Sequence variants of a minibinder against YraA

The target was the putative cysteine protease YraA from Alphaproteobacteria: MNPDALRMETKAVAFAKAFFDAGKPVAAICHGPWTIIETGAARGRQIASWPSLKTDLRNAGAEWMDQEVVVDGNLVSSRKPDDIPAFNRAMIDLFGQARRQTRRTA

The starting binder was: QSEAEAIRFIAEQQLRALRRGEKPDLIIMGAPDTVEEIEDAIRLSREIRRLYVELPIRGMSERDRRLRIATIDELVRALEREIREIRAQ

Backbone model:
């Protein structure tokens, strides 16, 4: 792996971790959940992903779900491109709910 | 690191993958808070959409491409609605 690619992966993980630490909404599909594993935030969560990540997610302390969409608090996840319609609906709902919650608690 | 920086960085990662002809991994970070942050997210989303339309992407079926464009269109519409709601307060 070249140094630029490694540095970009590290920054992506740092940004994702900051979102999880702040309770901000995150949506990930296919291999996107790999970034969540790297943050340590997968622990104790229910997550869908491309099936090749099942063992990695379980080793990270997550429960891997074979569902077209999984909503776990501030995280929406799905498995594959065919799941995109369900993923989009859940993502838009989650992002809108997060915005309303921020406004109500301010 | 601000939420705006995170959203920009993730969007730029997708742009880099598309410019290389590669299918980007989808991780999306949401709920930008200010009008400026939302406008920034809309601008970046539109650039990503343009690349999906214009560039060849390895390993992406036409159906997958259309579904990803639909995702962007729904995100942009939701972000535009958020701006209107903020300005109406």
């Amino acid at each position: 792996m070249n140094p630029d690619a490694l540095r970009m992966e590290t920054k992506a993980v740092a940004f994702a971790k900051a979102f999880f630490d702040a309770g901000k909404p995150v949506a990930a599909i296919c291999h996107g959940p790999w970034t969540i594993i790297e943050t340590g935030a997968a622990r104790g969560r229910q997550i869908a992903s491309w099936p090749s990540l099942k063992t990695d997610l379980r080793n990270a302390g997550a429960e891997w779900m074979d569902q077209e969409v999984v909503v776990d608090g501030n995280l929406v996840s799905s498995r594959k491109p065919d799941d995109i319609p369900a993923f989009n609906r859940a993502m838009i709902d989650l992002f809108g709910q997060a915005r309303r919650q921020t406004r109500r608690t301010a | 690191q601000s939420e705006a920086e995170a959203i920009r960085f993730i969007a730029e990662q997708q742009l880099r993958a598309l410019r290389r002809g590669e299918k980007p991994d989808l991780i999306i970070m949401g709920a930008p808070d200010t009008v400026e942050e939302i406008e920034d997210a809309i601008r970046l989303s539109r650039e990503i959409r343009r690349l999906y339309v214009e560039l060849p992407i390895r390993g992406m079926s036409e159906r997958d491409r259309r579904l990803r464009i639909a995702t962007i269109d729904e995100l942009v519409r939701a972000l535009e609605r958020e701006i209107r709601e903020i300005r109406a307060q």

All structures, and every gain, loss or neutral effect described here, were computed rather than measured.

The first design, Q1F with L75Y, seemed to diminish predicted affinity. Phe1 reached the target's Ala14, Phe15 and Ala18. In the binder's third helix, however, Leu75 had rested against target Met91, Ile92 and Phe95, whereas tyrosine only grazed the first two. Either edit could have been responsible, and neither was kept.

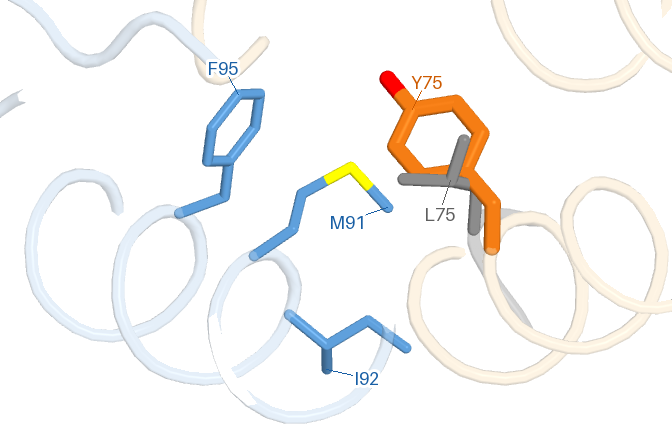
L75Y beside target Met91, Ile92 and Phe95, with the old side chain gray, the new one orange and target residues blue. In every panel, a dashed line is a polar contact in that particular model; the text follows the consensus of the predictions, so the two can differ.

With E3K and D25N, modelled binding persisted essentially unchanged, and the parent sequence stood. Lys3, in the first helix, still lay against target Phe19 and Lys24, although it brought like charges together. Asn25 preserved the loop's contact with target His31.

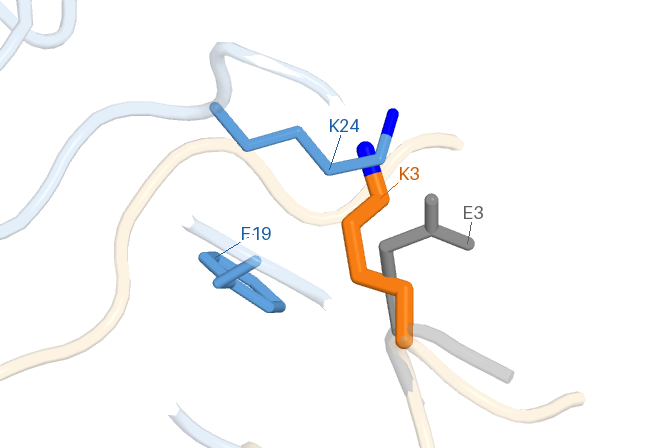
E3K beside target Phe19 and Lys24.

Where L26V and I28K were made in the binder's strand, computed affinity slipped, and both were dropped. The backbone hydrogen bonds to target Ile29 and Ala27 survived, but Lys28 put a charge against target Met91 and Phe95, a greasy surface that probably suited isoleucine better.

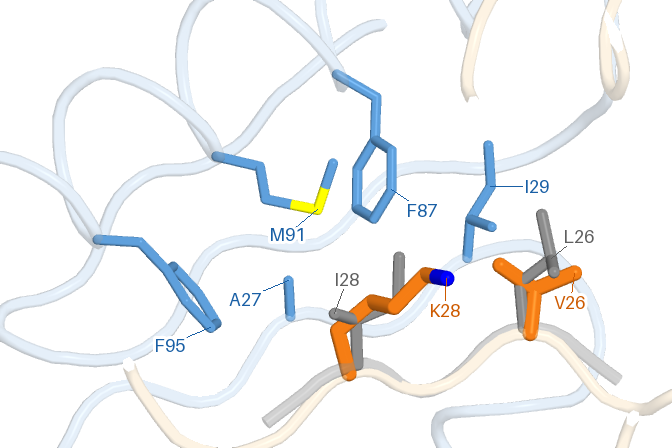
I28K and L26V with target Ala27, Ile29, Phe87, Met91 and Phe95.

L26D with A78V appeared to weaken predicted binding and was set aside. Leu26 had paired with the backbone of target Ile29 and leaned on that residue; aspartate gave up both interactions and touched target His31 instead. Val78 still met target Ile92, so the disturbed strand was the likelier cause.

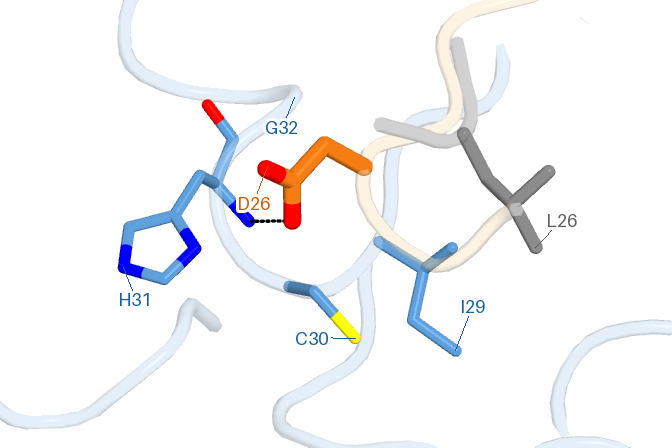
L26D with target Ile29, Cys30, His31 and Gly32.

For G30L, modelled binding improved greatly over the parent sequence. Gly30, in the strand, had offered only a backbone hydrogen bond to target Pro25, whereas leucine laid a hydrophobic side chain against target Phe19 and Val26. The binder's Leu26 lost its pairing with target Ile29, while its Asp25 gained hydrogen bonds to target His31, suggesting that the strand had shifted register. Added nonpolar burial and the new pairing plausibly explained the gain. G30L was carried forward.

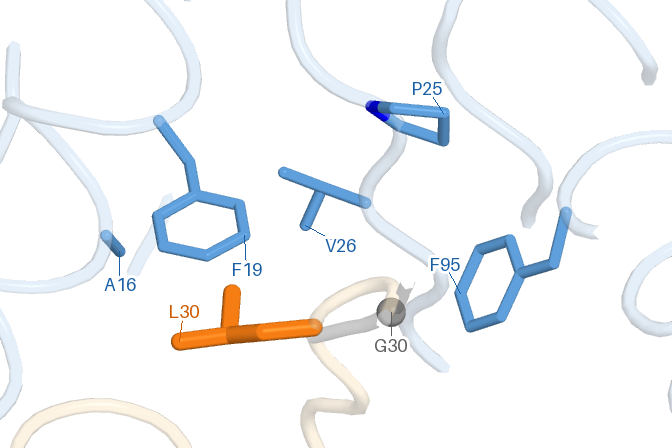
G30L with target Ala16, Phe19, Pro25, Val26 and Phe95.

With D25H and E85D, predicted affinity fell, and neither was retained. The binder's Asp25 had hydrogen-bonded to target His31 and Trp50, but histidine found no lasting partner. Binder position 85 made no steady contact before or after, which pointed to the lost loop anchor.

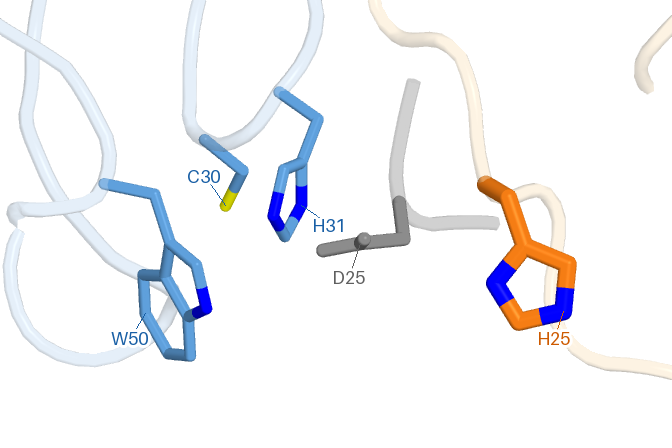
D25H with target Cys30, His31 and Trp50.

P32Y with Q89Y seemed to diminish computed affinity sharply and was discarded. Tyr32 kept proline's contact with target Phe95 and its backbone bond to target Arg99, while the binder's last residue stayed free. Elsewhere, binder Asp25 let go of target His31 and binder Leu26 resumed its earlier pairing. Perhaps the rigid proline had helped hold the strand in its new register.

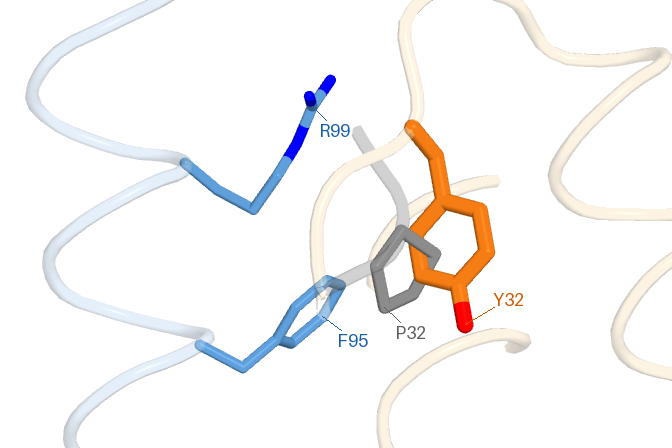
P32Y beside target Phe95 and Arg99.

For A31I alone, predicted binding deteriorated greatly, so alanine stayed. Just past the strand, isoleucine still touched target Pro25 and Phe95 but lost the backbone hydrogen bond to Pro25. The bonds from binder Asp25 to target His31 went too. The branched side chain was probably too bulky to let the backbone sit close.

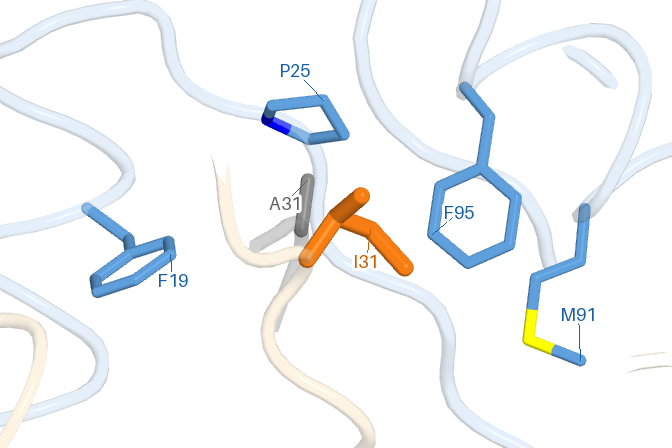
A31I with target Phe19, Pro25, Met91 and Phe95.

Where E5W and D33Y were made, modelled affinity was preserved, and the parent sequence remained. Trp5 met target Phe15 as glutamate had. In the loop, Asp33 had only brushed target Arg99 and Thr102, while tyrosine spread across both, along with Lys24, Pro25 and Ala98. The contacts did not explain why this broader footprint brought no benefit.

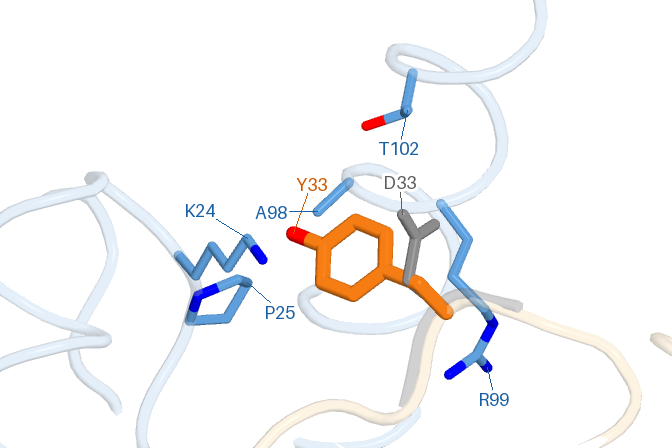
D33Y with target Lys24, Pro25, Ala98, Arg99 and Thr102.

L26K with L75Y appeared to enhance predicted affinity, and both entered the parent sequence. Lys26 kept leucine's contact with target His31 but not Gly32, and Tyr75 lay against target Met91 and Ile92 as leucine had. These contacts offered little explanation, although lysine may have benefited from the target's nearby acidic Glu9. L75Y had earlier been part of a losing pair, so its companion edit or the background apparently mattered.

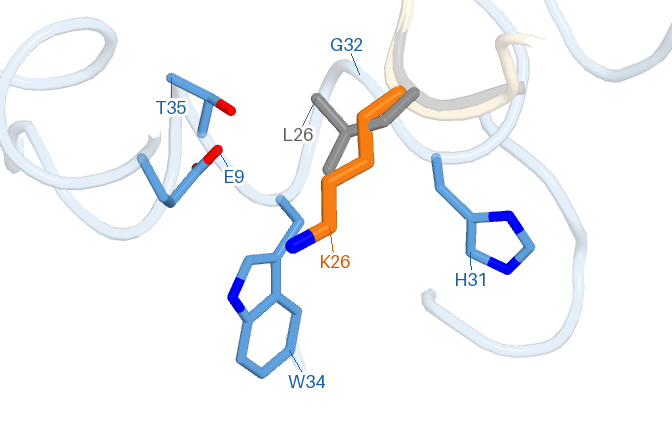
L26K with target Glu9, His31, Gly32, Trp34 and Thr35.

With Y75F and A78I in the third helix, computed binding deteriorated, and the pair was dropped. Phe75 traded target Ile92 for Phe95, and Ile78 reached beyond target Ile92 to Met91 and Phe95. Meanwhile, binder Asp25 lost hydrogen bonds to target His31 and Trp50. Extra bulk on the helix may have reseated the binder at the loop's expense.

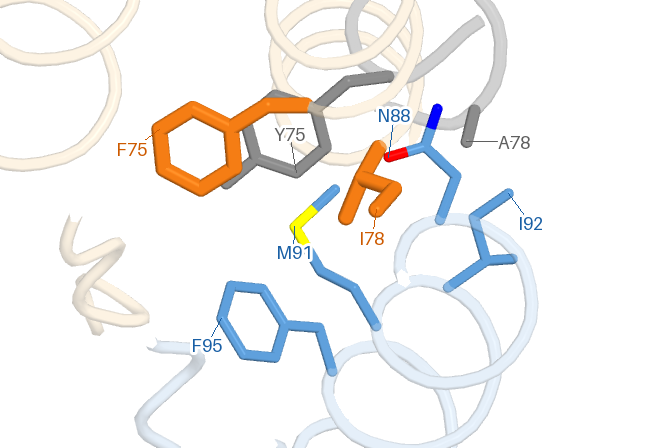
Y75F and A78I with target Asn88, Met91, Ile92 and Phe95.

Where E3T and L30V were made, predicted affinity slipped, and neither was kept. Thr3 retained target Phe19 but lost the salt bridge to Lys24. Val30 also touched target Phe19 but no longer reached Val26, and binder Ala31 lost its backbone bond to target Pro25. Either shortened side chain could have been costly.

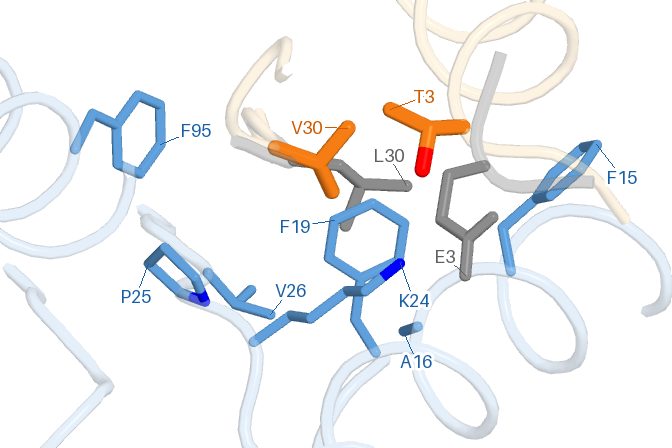
L30V and E3T with target residues including Phe19, Lys24, Pro25 and Val26.

E5V seemed to leave modelled affinity intact and was not adopted. Valine lay against target Phe15, as glutamate and tryptophan had, suggesting that this first-helix contact depended little on side-chain chemistry.

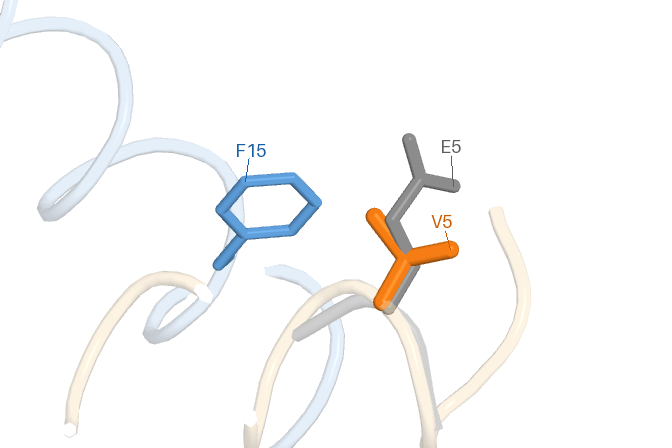
E5V beside target Phe15.

For E3K with E74G, predicted binding deteriorated greatly, and the parent sequence stood. Lys3 replaced a salt bridge to target Lys24 with a like-charge encounter. Glu74 had hydrogen-bonded to target Asn88 and rested on Ile92; glycine scarcely reached either and may also have loosened the third helix. E3K had been tolerated in an earlier pair, but there it had no salt bridge to lose, so the blame could not be assigned to E74G alone.

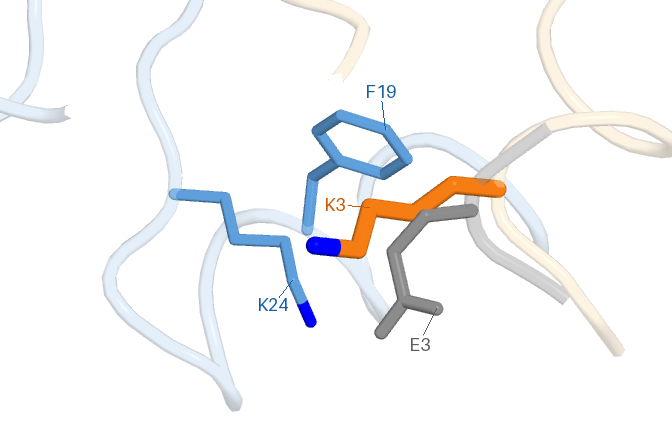
E3K near target Phe19 and Lys24.

With P32E and D33N, computed affinity was preserved, and neither was carried forward. Glu32 lost proline's contact with target Phe95 but kept the backbone bond to Arg99 and added a salt bridge to it, possibly an even trade. Asn33 only skimmed target Arg99 and Thr102. Proline was evidently not indispensable in this loop.

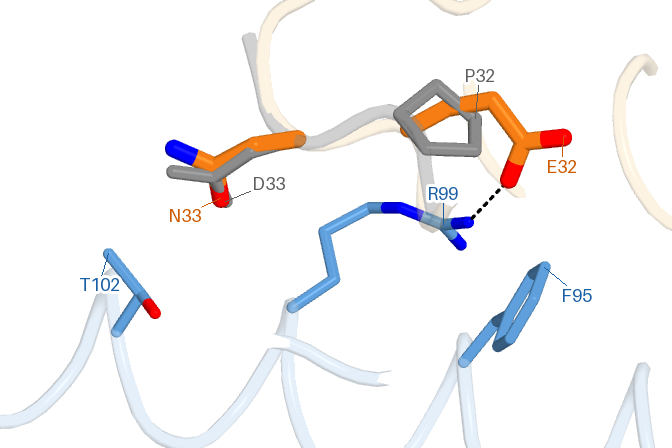
P32E and D33N with target Phe95, Arg99 and Thr102.

M29I with T71A seemed to enhance predicted affinity, and both joined the parent sequence. The binder's Ile29 kept methionine's backbone pairing with target Ala27 and its contacts with Met91 and Phe95. Ala71 held the backbone bond to target Asn88 but gave up Ile84, which binder Leu67 now touched. Isoleucine favors strands and alanine favors helices, so each may have steadied its own backbone, though their contributions were not separated.

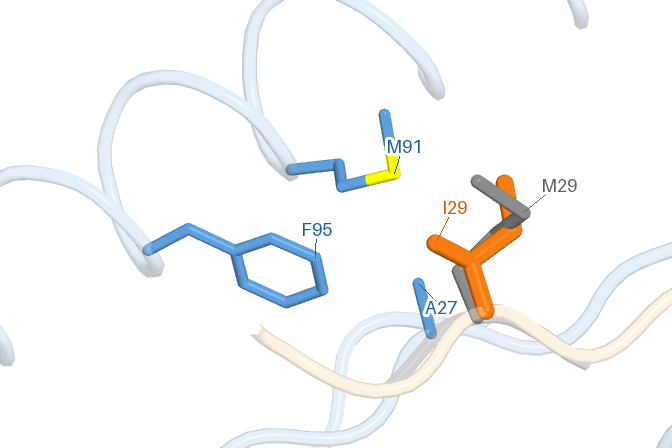
M29I with target Ala27, Met91 and Phe95.

For D33E with L79E, modelled binding persisted about unchanged, and the edits were left out. Both positions had been marginal to the interface. Glu33 now formed a salt bridge with target Lys24, and Glu79 with target Arg99. Such surface pairs compete with water, which may be why they added little.

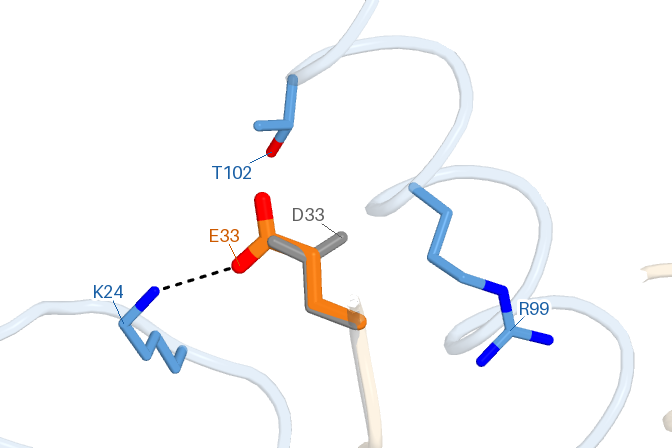
D33E with target Lys24, Arg99 and Thr102.

Where L67E and A78V were made, predicted affinity held about level, and the parent sequence was retained. Leu67 had rested on target Ile84 and Pro85, which glutamate only grazed, while Val78 kept alanine's contact with target Ile92. Close packing at binder position 67 therefore looked dispensable.

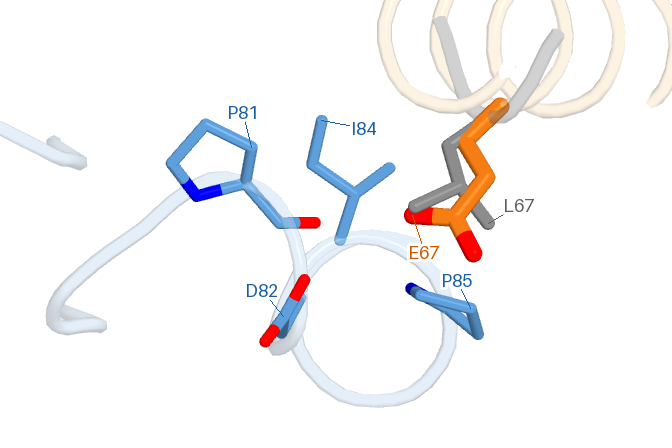
L67E with target Pro81, Asp82, Ile84 and Pro85.

The best design overall carried L26K, M29I, G30L, T71A and L75Y, and was predicted to bind far better than the start: QSEAEAIRFIAEQQLRALRRGEKPDKIIILAPDTVEEIEDAIRLSREIRRLYVELPIRGMSERDRRLRIAAIDEYVRALEREIREIRAQ

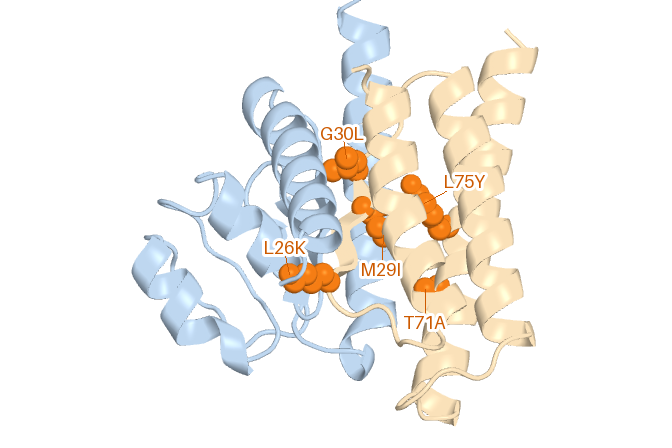
The whole final complex, with the target pale blue, the binder pale orange and the side chains that differ from the start as orange spheres.

Taken together, the predictions favored a binder whose strand and flanking loops paired their backbone with target Pro25, Ala27, Ile29 and His31. The clearest preferences were leucine at binder position 30, long enough to reach both target Phe19 and Val26, and a small alanine at 31. Evidence from paired edits supported binder Asp25 for hydrogen bonding to target His31, binder Ile29 against target Met91 and Phe95, and binder Lys26, which formed a salt bridge with target Glu9 in the final model.

On the binder's helices, the favored set was an acidic Glu3 facing target Lys24, Ala71 and Glu74 at target Asn88, Tyr75 over target Met91 and Ile92, and a small residue at 78. Binder positions 5, 33 and 67 tolerated quite different side chains, and extra peripheral salt bridges brought no evident gain. The predictions argued against bulk at 31 and, less certainly because the edits came in pairs, against histidine at 25, aspartate at 26, lysine at 28, valine at 30, tyrosine at 32 and glycine at 74.